Designing a nanobody against MESH1

The target is guanosine-3',5'-bis(diphosphate) 3'-pyrophosphohydrolase MESH1.

Target sequence: MDSDAALLLEAADFAAFKHRDQRRKDTNSTPYINHPIGVARILSHEGGVTDIKVLQAALLHDTVEDTDTTLEELEAKFGEAVAGIVREVTDDKSLPKQERKRLQVEHAPHCSPQAKLVKLADKLYNLRDLNRCTPVGWNTERVQEYFVWASEVVKGLKGTNSALEGKLEDLFREAFNSDGKATRLYC

Starting nanobody, numbered sequentially along the chain: EVQLQESGGGLVQAGGSLRLSCAASGRTFSDLYMGWFRQAPGKEREFVAEIDSDGDSTYYADSVKGRFTISRDNAKNTVYLQMNSLKPEDTAVYYCAAGYKFSFGVDYWGQGTQVTVSS

Predicted starting complex, target first:
Amino acid sequence: MDSDAALLLEAADFAAFKHRDQRRKDTNSTPYINHPIGVARILSHEGGVTDIKVLQAALLHDTVEDTDTTLEELEAKFGEAVAGIVREVTDDKSLPKQERKRLQVEHAPHCSPQAKLVKLADKLYNLRDLNRCTPVGWNTERVQEYFVWASEVVKGLKGTNSALEGKLEDLFREAFNSDGKATRLYC
Amino acid sequence: EVQLQESGGGLVQAGGSLRLSCAASGRTFSDLYMGWFRQAPGKEREFVAEIDSDGDSTYYADSVKGRFTISRDNAKNTVYLQMNSLKPEDTAVYYCAAGYKFSFGVDYWGQGTQVTVSS
């Protein structure tokens, strides 16, 4: 019925509206919508993903976590499969921050293949952003902690997409020198 | 849900001092990195200061370093910005901001409070 192009545009339009007042913490104050678009683009262009439900979920993946969007709203508009993937990649913000971080590592190997794809692309996008430009207010230690944490999450996602995993392994190898320390990049 | 309410803005002469407060409502204040941004007329909103969730580390924009001090009181769910040696170029609307440790954006914004520094 609807073309894949129409389905992508519907998800992108929804996400753009929900994120309309949000900015990344980079020096250019990039509109936040660039992140979910970039995650979806990594999946299609670097991961070879053609599953429209995965691509829509990538476009929507921060709407519940970072906006007033509910999972019920996503299900009504995009269906149970897409909302289910978004549910799997959304933290429970009622939990303490250390528990949320621990649960992402613990749950990574047990989520659906579709959610694993979104998680791989999300980490790849954010790690590239960190390498290109440290977010405003982040010190070297916070960047290093993110790389360490992200590497633990990604270990649980292995066996999902060799192209994306290879790119992530390259980033971790470059970031963790011979003594295991992350290296900050200049903007 | 977290809601942020600034107070303490006003008119002050150059060289003077002002203390901004931001009261947060919600159960997760102790998890949040708190900060301040400001926006002068016709300019983009810019970073001023940020403080870690436990108050151990602070970060400042170069333009305010040495003059402004951010602090927090987790028992009162409040963050403060002590502004000393104020200059006319510090004139702006000051916004309280909150975010989680690994957020690449600001998760919650306040409504803003006007600070005007006269020469």
């Amino acid at each position: 019925m609807d073309s894949d192009a129409a389905l992508l545009l519907e998800a992108a339009d929804f996400a753009a509206f929900k994120h309309r007042d949000q900015r990344r913490k980079d020096t250019n104050s990039t509109p936040y919508i660039n992140h979910p678009i970039g995650v979806a683009r990594i999946l299609s262009h670097e991961g070879g993903v053609t599953d429209i439900k995965v691509l829509q979920a990538a476009l929507l993946h921060d709407t519940v976590e970072d906006t007033d969007t509910t999972l019920e709203e996503l299900e009504a508009k995009f269906g149970e499969a897409v909302a289910g993937i978004v549910r799997e990649v959304t933290d429970d913000k009622s939990l303490p921050k250390q528990e949320r971080k621990r649960l992402q590592v613990e749950h990574a190997p047990h989520c659906s293949p579709q959610a694993k794809l979104v998680k791989l692309a999300d980490k790849l996008y954010n790690l590239r952003d960190l390498n290109r430009c440290t977010p405003v207010g982040w010190n070297t230690e916070r960047v290093q902690e993110y790389f360490v944490w992200a590497s633990e999450v990604v270990k649980g996602l292995k066996g999902t997409n060799s192209a994306l995993e290879g790119k992530l392994e390259d980033l971790f190898r470059e970031a963790f020198n011979s003594d295991g320390k992350a290296t900050r990049l200049y903007c | 849900e977290v809601q942020l309410q600034e107070s303490g803005g006003g008119l002050v002469q150059a060289g003077g001092s002002l203390r901004l407060s931001c009261a947060a409502s919600g159960r997760t204040f102790s998890d949040l990195y708190m900060g301040w941004f400001r926006q002068a007329p016709g300019k983009e909103r810019e970073f001023v200061a940020e403080i870690d969730s436990d108050g151990d580390s602070t970060y400042y924009a170069d333009s305010v370093k040495g003059r402004f001090t951010i602090s927090r009181d987790n028992a009162k769910n409040t963050v403060y910005l002590q502004m000393n040696s104020l200059k006319p170029e510090d004139t702006a609307v000051y916004y309280c901001a909150a975010g989680y440790k690994f957020s690449f954006g600001v998760d919650y914004w306040g409504q803003g409070t006007q600070v005007t520094v006269s020469s």

All structures and effects on binding described here come from computer prediction, and none was measured in a laboratory.

The first variant carries D31R in the binder's CDR1. Asp31 rests against target Lys97 and hydrogen-bonds to its backbone. The variant underperforms the starting design in silico. It has no reliable placement on the target, so new contacts cannot be read, but a positive arginine plausibly suits the neighbourhood of a lysine less well than an aspartate does.

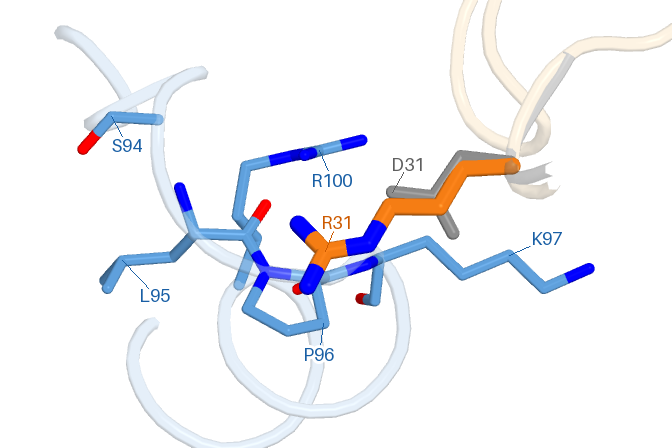
D31R laid onto the earlier design's pose near target Pro96, Lys97 and Arg100, with the old side chain gray, the new one orange and target residues blue. Dashes in these pictures mark polar contacts in a single prediction; only those that persist from model to model count as bonds in the text.

Y33W, also in CDR1, replaces a tyrosine that lies against target Arg142. Predicted binding is weaker, and the position of the nanobody becomes uncertain. Both rings can stack on arginine, so the larger indole may simply be harder to accommodate.

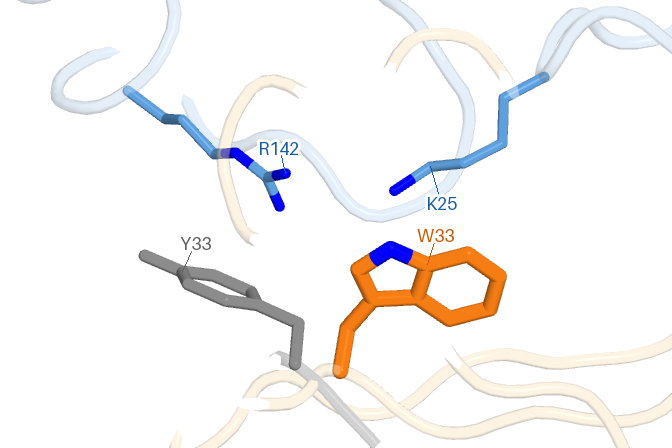
Y33W with target Lys25 and Arg142.

In CDR3, F104Q alters a phenylalanine that sits in a pocket formed by target Arg24, Asn126, Leu130, Pro135, Trp138 and Tyr146, while its backbone hydrogen-bonds to that of target Lys25. The modelled interface deteriorates, leaving no dependable binding arrangement. A flexible, polar amide is probably a poor substitute for a flat ring among these largely nonpolar surfaces.

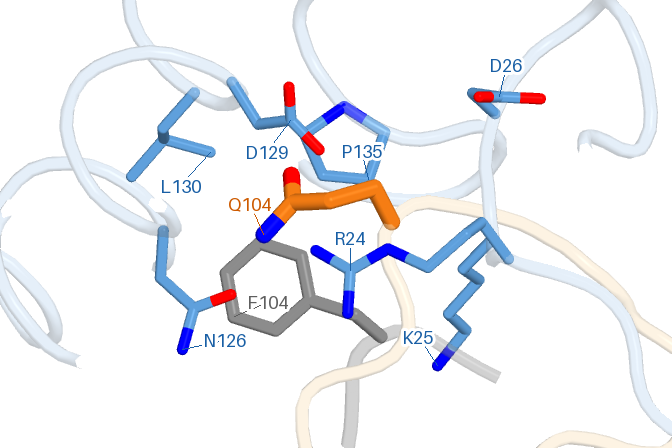
F104Q with target Arg24, Asn126, Leu130 and Pro135.

F104G removes the side chain from that same pocket. This variant underperforms in silico and cannot be placed with confidence. Glycine can still offer backbone hydrogen bonds, but it would leave the pocket empty and make the loop more flexible.

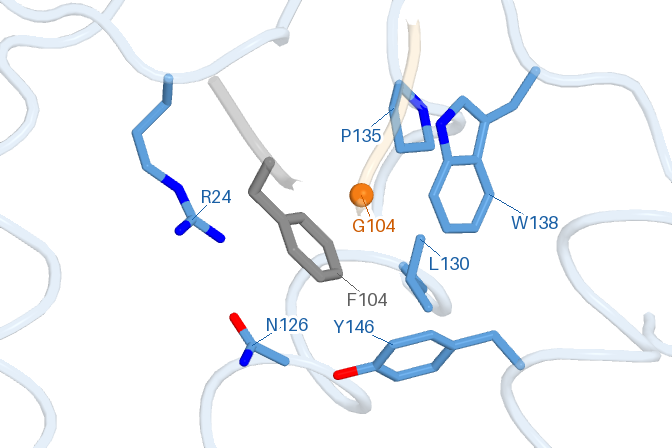
F104G with target Leu130, Pro135, Trp138 and Tyr146.

Y33Q exchanges the binder ring beside target Arg142 for an amide. Against the starting design, predicted binding is weaker, again without a trustworthy arrangement. Glutamine lacks a broad face to lay against arginine. Together with the tryptophan result, this suggests that both the shape and the size of tyrosine matter.

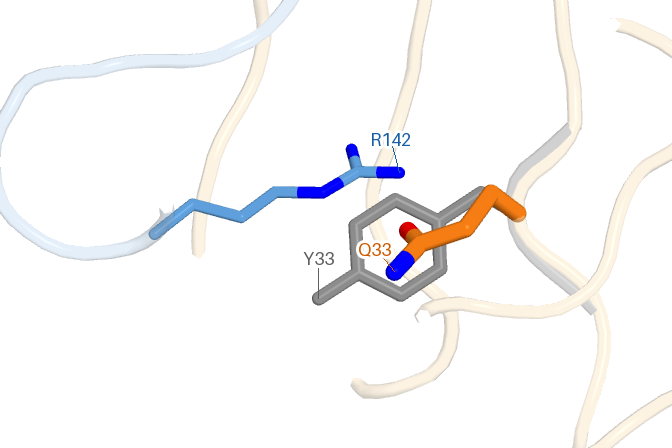
Y33Q laid onto the earlier design's pose beside target Arg142.

F104H puts an imidazole in place of the binder's phenyl ring next to target Leu130, Pro135 and Trp138. The modelled interface deteriorates, and no convincing complex emerges. Histidine is aromatic but smaller and more polar, so aromaticity alone appears insufficient for this pocket.

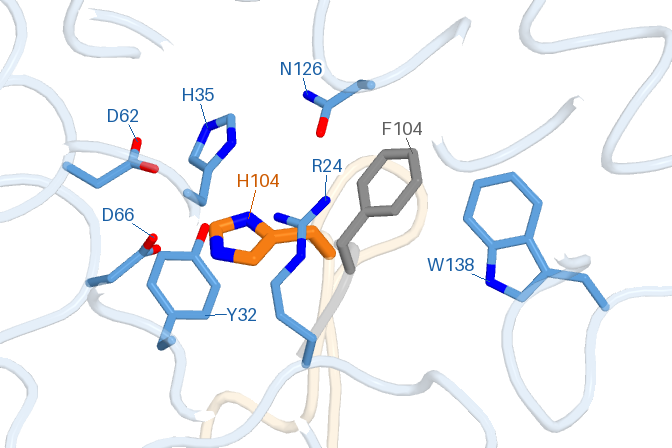
F104H laid onto the earlier design's pose, with target Arg24, Tyr32, Asn126 and Trp138.

K101G changes a CDR3 lysine with mixed surroundings. Binder Lys101 forms a salt bridge with target Glu145 and a backbone hydrogen bond to target Arg142, but it also lies near the like charge of the target's own Lys101. The variant underperforms in silico, with its placement unresolved. Glycine would relieve the repulsion, but presumably at the cost of any side-chain link to Glu145 and of some loop rigidity.

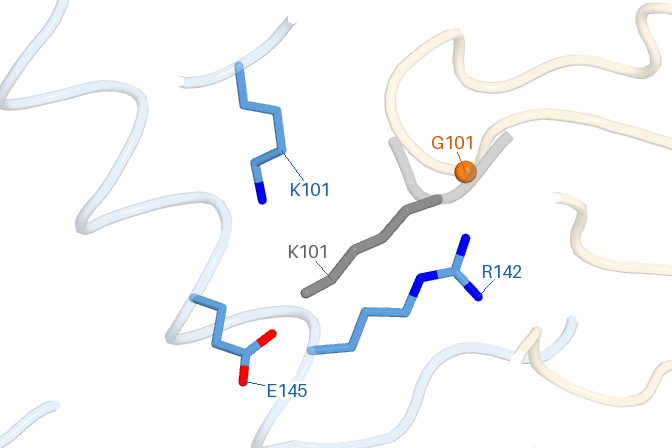
K101G with target Lys101, Arg142 and Glu145.

Y33W+F104E changes both the tyrosine against target Arg142 and the phenylalanine in the pocket. Predicted binding is weaker, and the model settles on no reliable complex. Burying a carboxylate among nonpolar residues is usually costly, but Y33W is unfavorable by itself, so the glutamate's share cannot be separated out.

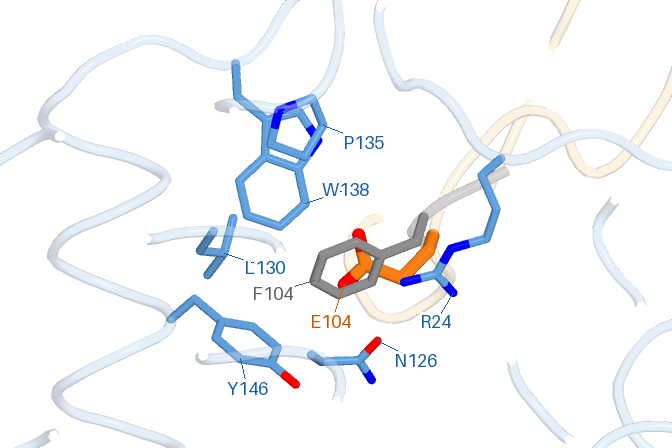
The F104E change laid onto the earlier design's pose, with target Arg24, Leu130, Pro135 and Trp138.

G99D adds a side chain at a CDR3 position where glycine makes no consistent contact with the target. The modelled interface improves greatly, and this variant becomes the running best. Asp99 lies against target Lys25 and forms salt bridges with both Lys25 and Arg142, which also pair with binder Glu50. Elsewhere in the binder, Arg27 gains a hydrogen bond to the backbone of target Lys93, Lys101 presses against target Glu145, and Val106 meets target Lys25. The likely explanation is that the added negative charge ties a target loop and a target helix to CDR3, helping the nearby contacts to settle.

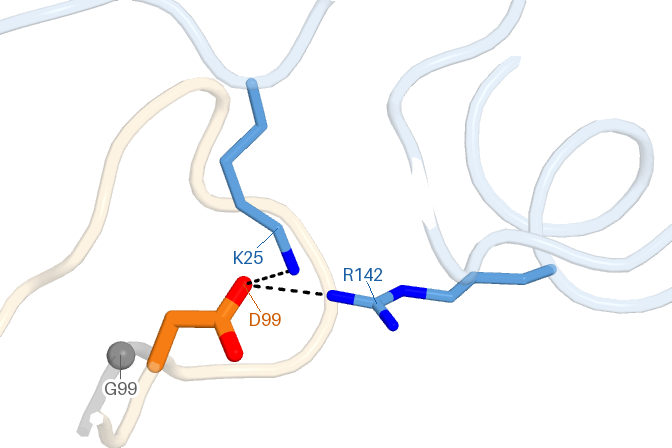
G99D with target Lys25 and Arg142.

Y100R is made on this new background, where binder Tyr100 touches target Lys97 and hydrogen-bonds through its backbone to target Arg142. The variant underperforms the running best in silico. The arginine keeps the backbone bond and reaches target Glu65 and Asp66 to form salt bridges, but it leaves Lys97 and approaches the positive target Lys93. Repulsion and the loss of the ring may outweigh the new ion pairs.

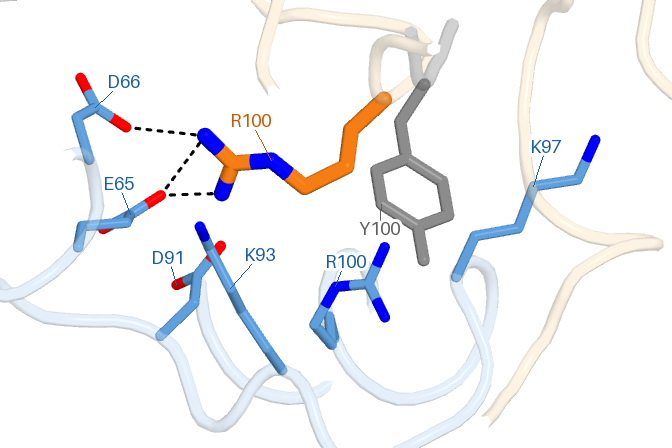
Y100R with target Glu65, Asp66, Lys93 and Lys97.

R27Q+K101Q neutralizes two positive binder residues. Arg27 in CDR1 hydrogen-bonds to the backbone of target Lys93, while Lys101 lies against target Glu145 in a salt bridge and bonds through its backbone to target Arg142. Predicted binding is stronger, and both changes join G99D in the running best. Gln27 now touches target Ser94. Gln101 retains the backbone bond and hydrogen-bonds to both target Lys101 and Glu145, and binder Asp31 gains contact with target Pro96. An amide can donate and accept hydrogen bonds, so it may serve oppositely charged neighbours in a way that neither lysine nor glycine can. Less positive charge may also suit this basic surface, though neither change is tested alone.

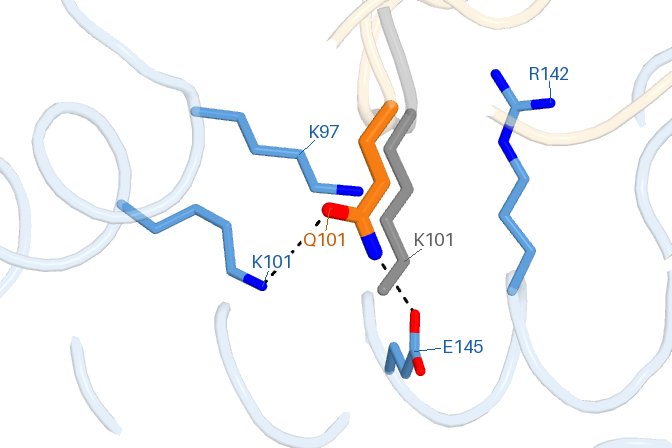
The K101Q change with target Lys97, Lys101, Arg142 and Glu145.

Y59I alters a CDR2 tyrosine that, in the running best, touches target Gly137. The variant outperforms that design in silico, so Y59I is carried forward too. Ile59 lies against both Gly137 and Asn139 of the target, and binder Ser57 gains a hydrogen bond to Asn139. The compact, branched side chain may fit this target loop more closely and let the serine approach.

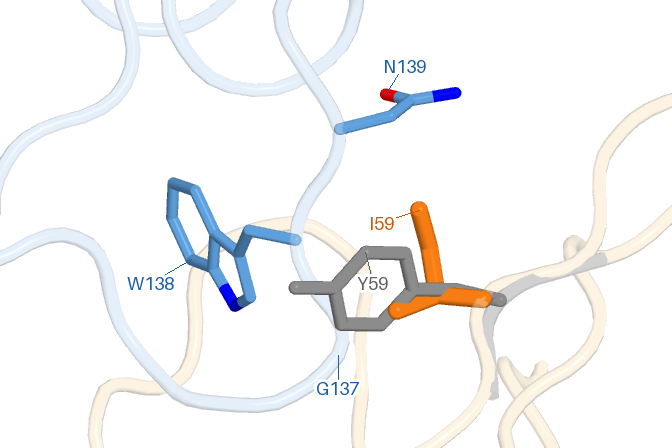
Y59I with target Gly137, Trp138 and Asn139.

Y100W enlarges the binder ring that now rests against target Lys93 and Arg100, with its backbone bonded to target Arg142. Predicted binding is essentially unchanged, and the running best keeps tyrosine. Tryptophan preserves the backbone bond and the Arg100 contact while trading Lys93 for target Lys101. Either ring seems able to lie along these long basic side chains, with no clear benefit from extra size.

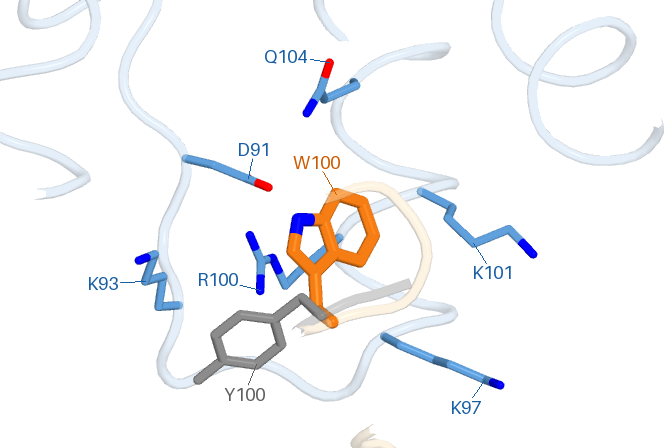
Y100W with target Lys93, Lys97, Arg100 and Lys101.

F104Y adds a hydroxyl to the binder ring in the pocket lined by target Leu130, Pro135, Trp138 and Tyr146. Relative to the running best, the modelled interface deteriorates. Tyr104 keeps the backbone bond to target Lys25 and still touches Arg24, Asn126, Leu130 and Pro135. It gains target Asp129 but loses Trp138 and Tyr146, and binder Asp31 loses contact with target Pro96. The hydroxyl probably shifts the ring away from the aromatic wall. As with the other replacements here, the pocket appears to prefer a wholly nonpolar ring.

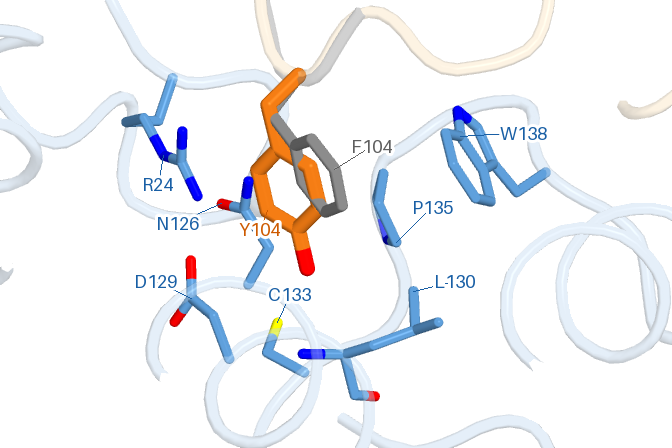
F104Y with target Asn126, Asp129, Leu130, Pro135 and Trp138.

F102L changes the other CDR3 phenylalanine, which nestles among the target's helical residues Lys101, Glu145, Tyr146 and Trp149. Predicted binding is much weaker than for the running best. Leucine loses the Glu145 contact while keeping the rest. It is hydrophobic, but smaller and not flat, so it probably cannot reproduce the ring's fit against Tyr146 and Trp149.

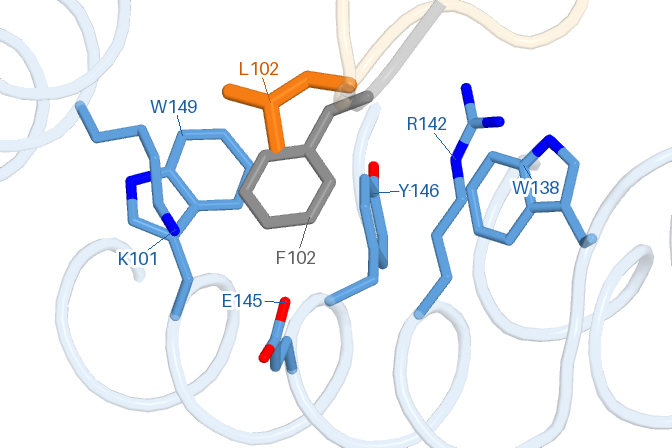
F102L with target Lys101, Glu145, Tyr146 and Trp149.

F102W places a larger ring at the same site, where phenylalanine meets target Lys101, Glu145, Tyr146 and Trp149. This variant underperforms the running best in silico, though less severely than the leucine variant. Tryptophan touches the same target residues, so the contacts alone do not explain the loss. The site may favor an aromatic ring yet have limited room.

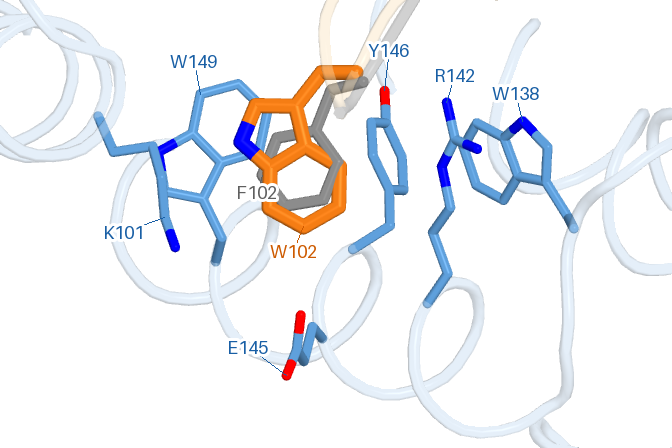
F102W with target Lys101, Glu145, Tyr146 and Trp149.

The best design overall carries R27Q+Y59I+G99D+K101Q. Its interface is modelled with confidence, and its predicted binding is much stronger than that of the starting nanobody.

Final sequence: EVQLQESGGGLVQAGGSLRLSCAASGQTFSDLYMGWFRQAPGKEREFVAEIDSDGDSTIYADSVKGRFTISRDNAKNTVYLQMNSLKPEDTAVYYCAADYQFSFGVDYWGQGTQVTVSS

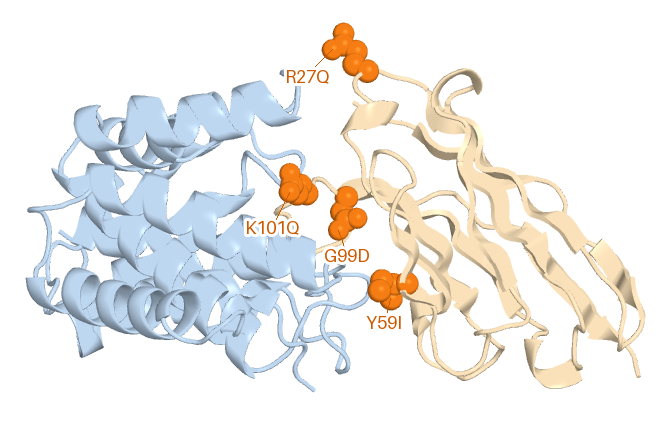
The whole final complex, with the target pale blue, the binder pale orange and the side chains that differ from the start shown as orange spheres.

The predictions favor a binder that combines closely fitted rings with well-placed negative charge. Phenylalanine is preferred at binder position 104, in the pocket around target Leu130, Pro135 and Trp138, and at position 102, against target Tyr146 and Trp149. Aspartate at binder position 99, alongside Glu50, complements target Lys25 and Arg142, with binder Tyr33 also resting on that arginine.

Around this core, the predictions favor keeping binder Asp31 beside target Lys97 and having either tyrosine or tryptophan at position 100. Isoleucine at position 59 suits the target loop from Gly137 to Asn139. Glutamine at position 101 bridges target Lys101 and Glu145, although it is supported only in combination with glutamine at position 27.

The changes to avoid, on this computed evidence, are arginine at binder positions 31 and 100 near the target's lysines, glycine at 101, polar or missing side chains at 104, and replacements at 33 or 102 that either enlarge the ring or give it up.